# Fitting an antibody to primosomal replication protein N

This site on primosomal replication protein N, from Gammaproteobacteria, posed a problem of mixed chemistry. Arginines and lysines lay among aromatic and small side chains, so a binder had to accommodate both charge and nonpolar surface.

Target sequence: MAENSSVLTGTLCTSPRKKISPAGIPHTYIVMDHRSQQVEAGFPREIYCRMTVVISGKENQITNNKLVKGSNIKASGYLVWHQGRNGSPKIVLHAHSIELMN

Starting antibody Fv: VH: QVQLQQPGAEVVKPGASVRLSCKASGYDFDDDFINWVKQRPGQGLEWIGNILADIEIANHNEKFKSKATLTADTSSSTAYMQLSSLTSDDSAVYYCARFANNKPKFDYWGQGTTLTVSS VL: DVQMTQSPASLSVSVGETVTITCRASENIRTFLAWYQQKQGKSPQLLVYAASNLEAGVPSRFSGSGSGTQYSLKINSLQSEDFGSYYCQHLFTTDYTFGSGTKLEIK

All structures, and all verdicts on whether binding rose, fell or held, came from computation rather than measurement. Antibody residues are marked HC (heavy chain) or LC (light chain) and numbered sequentially along each chain; unmarked residues belong to the target.

## CDR-H1 beside S88

In the first trial, the HC D28K variant was predicted to bind far worse than the starting design. The aspartate had rested against S88, whereas the lysine variant could not be placed reliably. Positive charge may have been unwelcome near R85 and K90.

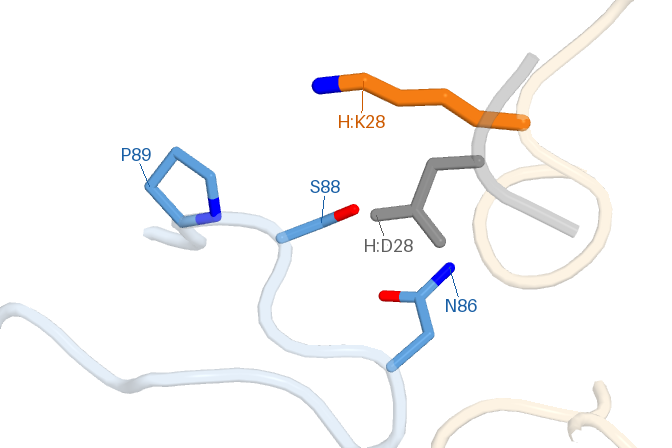
HC D28K near target N86, S88 and P89, with the old side chain gray, the new one orange and target residues blue. In every panel, a dashed line is a polar contact in that particular model; the text goes by what most predictions agree on, which may be fewer bonds.

HC D28E versus the starting design was a predicted tie. Glutamate kept the charge and the S88 packing, and its new hydrogen bond to S88 brought no evident gain.

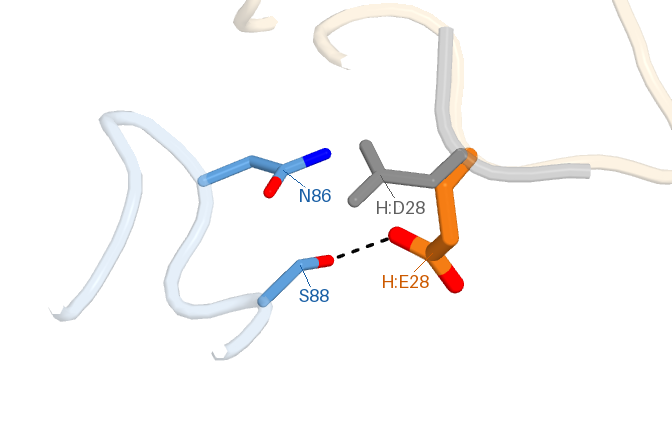
HC D28E with target N86 and S88.

## The heavy-chain loops and LC position 30

With HC I55L and HC I57V together, predicted binding improved, making this the current lead. In CDR-H2, leucine kept the R17 backbone hydrogen bond and Y29 contact while adding packing against R17. Valine still lay against T14 and R17, and LC R30 gained a hydrogen bond to the R35 backbone. A closer nonpolar fit may have helped, but neither substitution was tested alone.

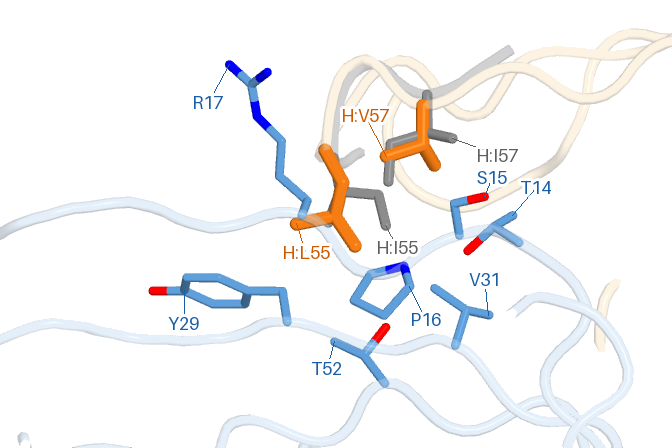
HC I55L and HC I57V amid target T14, R17, Y29 and V31.

The variant with HC F33H and HC K103Q was expected to keep the current lead's affinity. Histidine gave up C13 packing but hydrogen-bonded to R50, while HC position 103 only grazed Y48 either way. Polar contacts gained and lost elsewhere may have balanced.

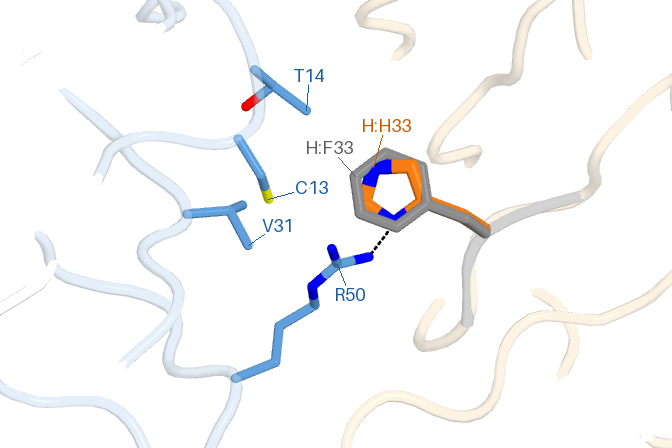
HC F33H with target C13, T14, V31 and R50.

The predicted consequence of HC F29L with LC R30D was weakened binding. The phenylalanine had brushed N86 and the arginine had bonded to the R35 backbone, but neither replacement held a lasting contact. Aspartate was perhaps too short to reach.

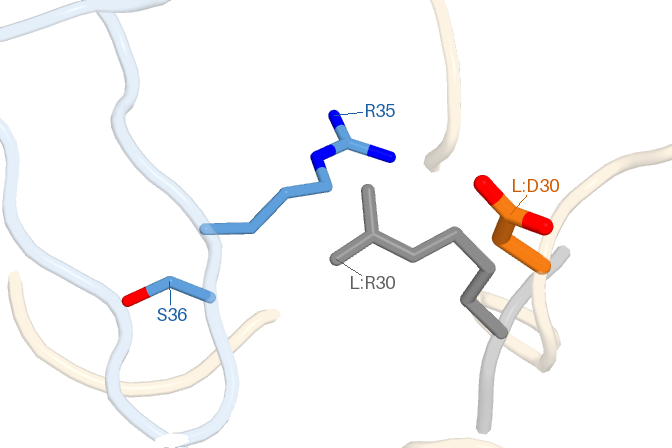
LC R30D with target R35 and S36.

The variant carrying HC L55P and LC R30N also bound worse in the model. Proline, which has no backbone NH, lost the R17 hydrogen bond and exchanged R17 and Y29 packing for V31. Asparagine lost the bond to R35. Either change could have been responsible.

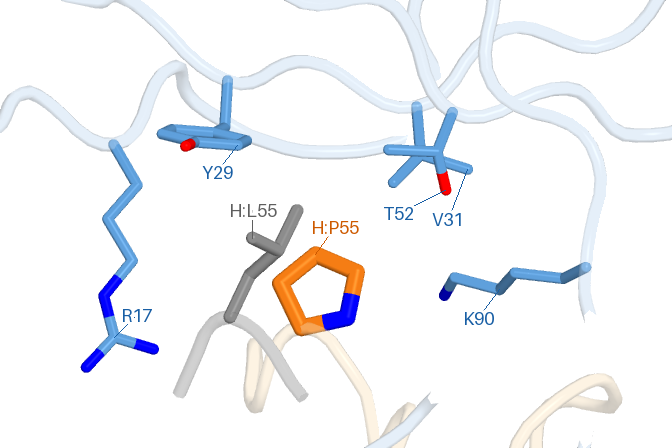
HC L55P among target R17, Y29, V31 and K90.

## CDR-H3 and CDR-L3 around R35 and R50

Against the current lead, HC P104S with LC F92Y was computed to be weaker. Serine still met Y48, and tyrosine kept the backbone hydrogen bond to R35 while adding packing there, so local contacts did not explain the decline. Elsewhere, HC V57 left R17, and HC F99 and HC N101 lost backbone bonds to R50.

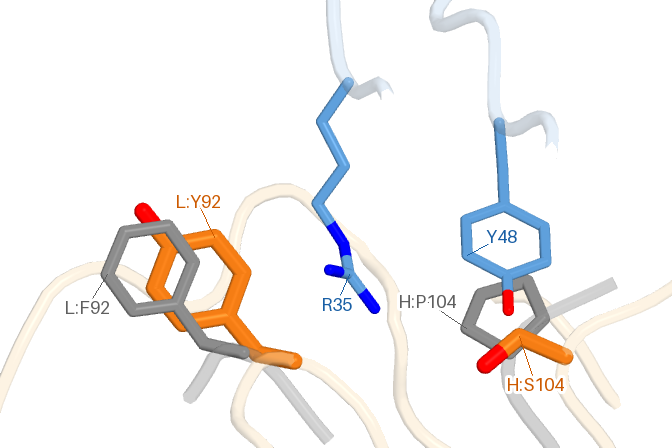
HC P104S and LC F92Y with target R35 and Y48.

With LC F92P alone, predicted binding improved, and this became the current lead. The backbone bond to R35 survived, while neighboring LC T93 gained packing on C13 and D33 and a backbone bond to R50. Proline may have shaped CDR-L3 to present that threonine. The CDR-H3 backbone bonds to R50 vanished here too, suggesting they were dispensable.

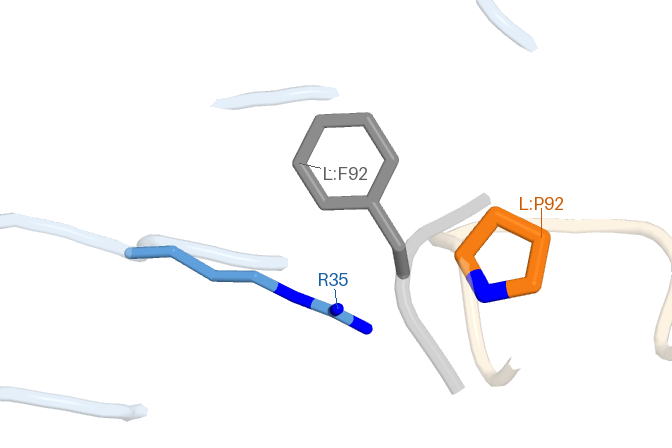
LC F92P beside target R35.

Combining HC N101I with LC Y96S was expected to cost a great deal of affinity. HC position 101 made only glancing contact before and after, but serine lost the tyrosine's hydrogen bond to R50, probably for lack of reach. Heavy-chain salt bridges to R17 and R85 also disappeared, leaving the cause uncertain.

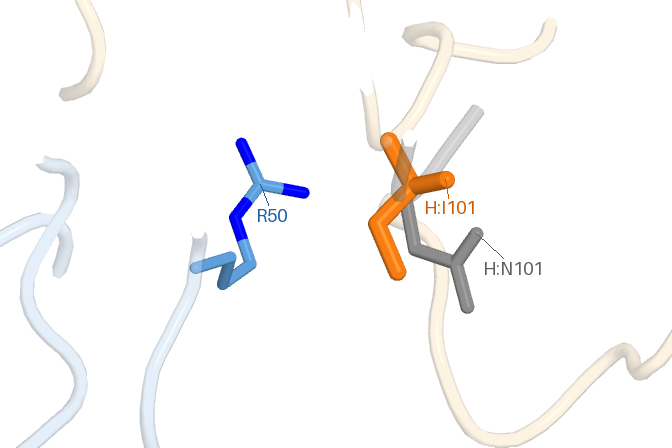
HC N101I near target R50.

## Contacts with R17, R35 and K69

The modelled consequence of HC E56D with LC F32E was preserved binding. The shorter acid still paired with R17, and the new glutamate packed against R35 and formed a salt bridge with it. That bridge may merely have offset the cost of removing a ring and stripping water from a charge.

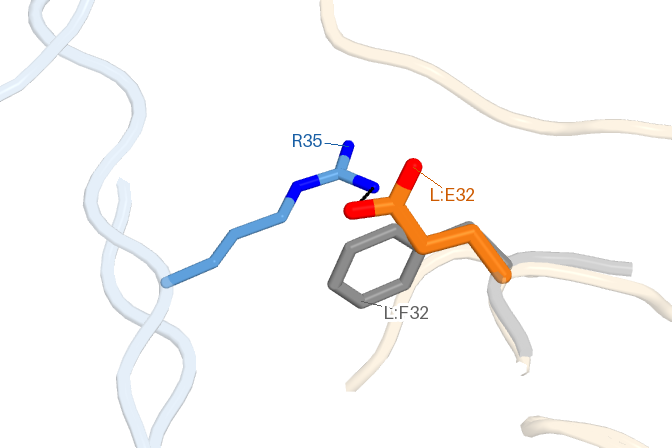
LC F32E beside target R35.

The LC T94S variant was predicted to bind about as well as the current lead. Without threonine's methyl group, packing on K69 faded to a light touch, apparently at little cost.

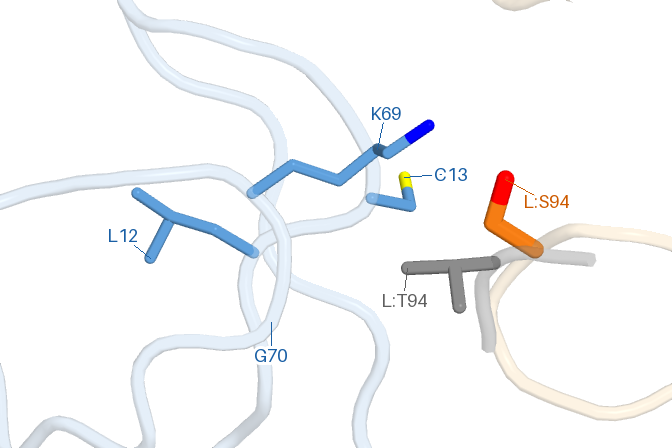
LC T94S with target L12, C13, K69 and G70.

HC A100N with LC T94S was likewise computed to be equivalent to the current lead. Asparagine, like alanine, only skimmed Y48, and serine again loosened the K69 contact. Neither substitution was kept.

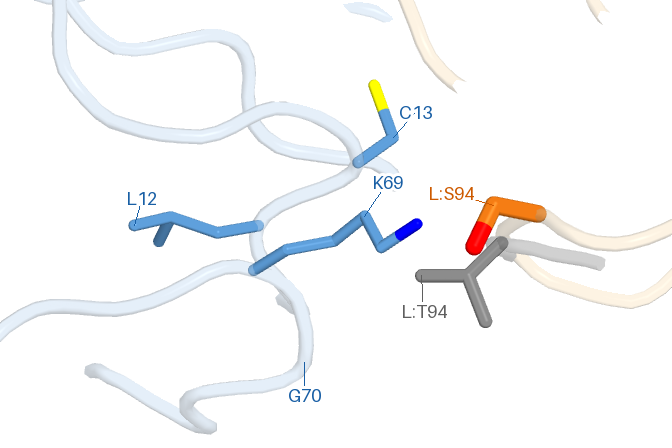
LC T94S, from the paired variant, near target L12, C13, K69 and G70.

## The central strands

With HC F99Y and LC F32W, predicted binding improved, giving a new current lead. HC F99 had packed on Y48 and R50; tyrosine kept the R50 packing and hydrogen-bonded to both R35 and R50. Tryptophan lay against R35 as phenylalanine had, and LC T93 gained a hydrogen bond to D33. The added hydroxyl and broader ring plausibly suited the arginines, though their contributions were not separated.

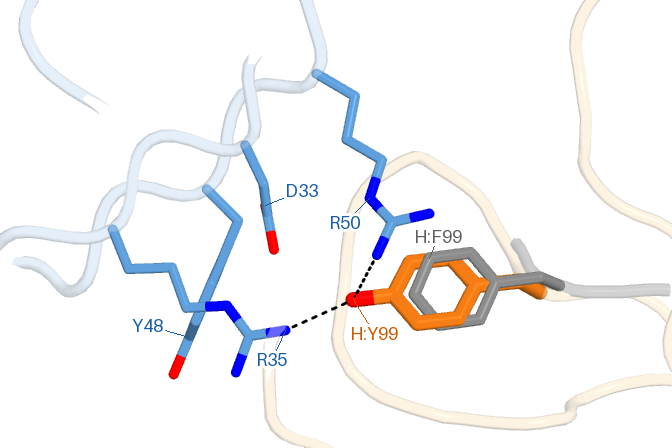
HC F99Y and LC F32W with target D33, R35, Y48 and R50.

The HC L52Y variant was expected to retain the current lead's affinity. Leucine had scarcely reached V31, whereas tyrosine packed against it and hydrogen-bonded to T52. Loss of the salt bridge between HC E56 and R17 may have cancelled those gains.

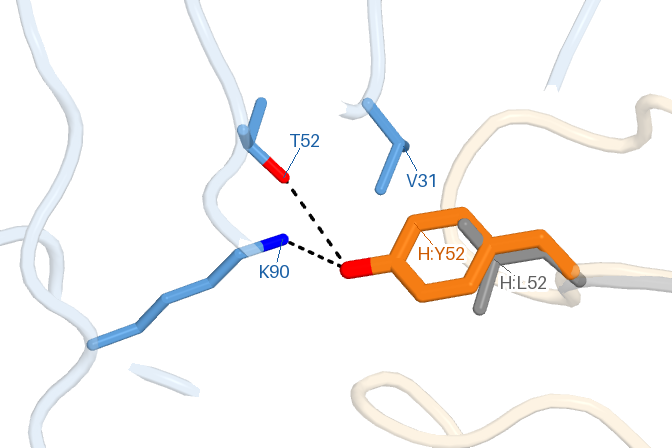
HC L52Y with target V31, T52 and K90.

The predicted consequence of HC N102T was essentially unchanged binding. Threonine gave up asparagine's packing on C49 and R50 and only brushed Y48, but HC N101 settled against R50, perhaps compensating.

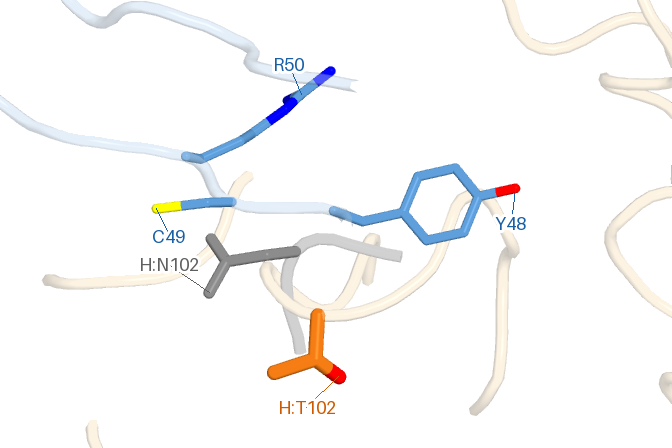
HC N102T with target Y48, C49 and R50.

## What the site asks of a binder

The best design carried HC I55L, HC I57V, HC F99Y, LC F32W and LC F92P. It had a confidently modelled interface and was predicted to bind far better than the starting antibody.

Final sequence: VH: QVQLQQPGAEVVKPGASVRLSCKASGYDFDDDFINWVKQRPGQGLEWIGNILADLEVANHNEKFKSKATLTADTSSSTAYMQLSSLTSDDSAVYYCARYANNKPKFDYWGQGTTLTVSS VL: DVQMTQSPASLSVSVGETVTITCRASENIRTWLAWYQQKQGKSPQLLVYAASNLEAGVPSRFSGSGSGTQYSLKINSLQSEDFGSYYCQHLPTTDYTFGSGTKLEIK

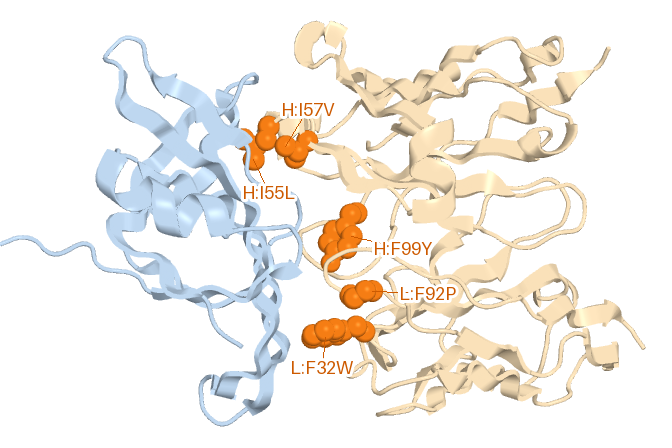
The final complex, with the target pale blue, the antibody pale orange and side chains differing from the start as orange spheres.

The predictions favored aromatics that could pack or hydrogen-bond around R35 and R50: tyrosine at HC 99 and LC 96, and tryptophan at LC 32. They also favored proline at LC 92, with LC T93 against C13 and D33, and aliphatic side chains at HC 55 and HC 57 against Y29 and T14. Acids met the surrounding positive charges, with HC D31 and HC D54 at K90, HC E56 at R17 and LC D95 at K69.

The predictions argued most directly against lysine at HC 28, where either acid served. Proline at HC 55, serine at HC 104 or LC 96, and short replacements for LC R30 warranted caution, though each was tried only alongside another substitution. An added hydrogen bond or salt bridge did not by itself guarantee better predicted binding.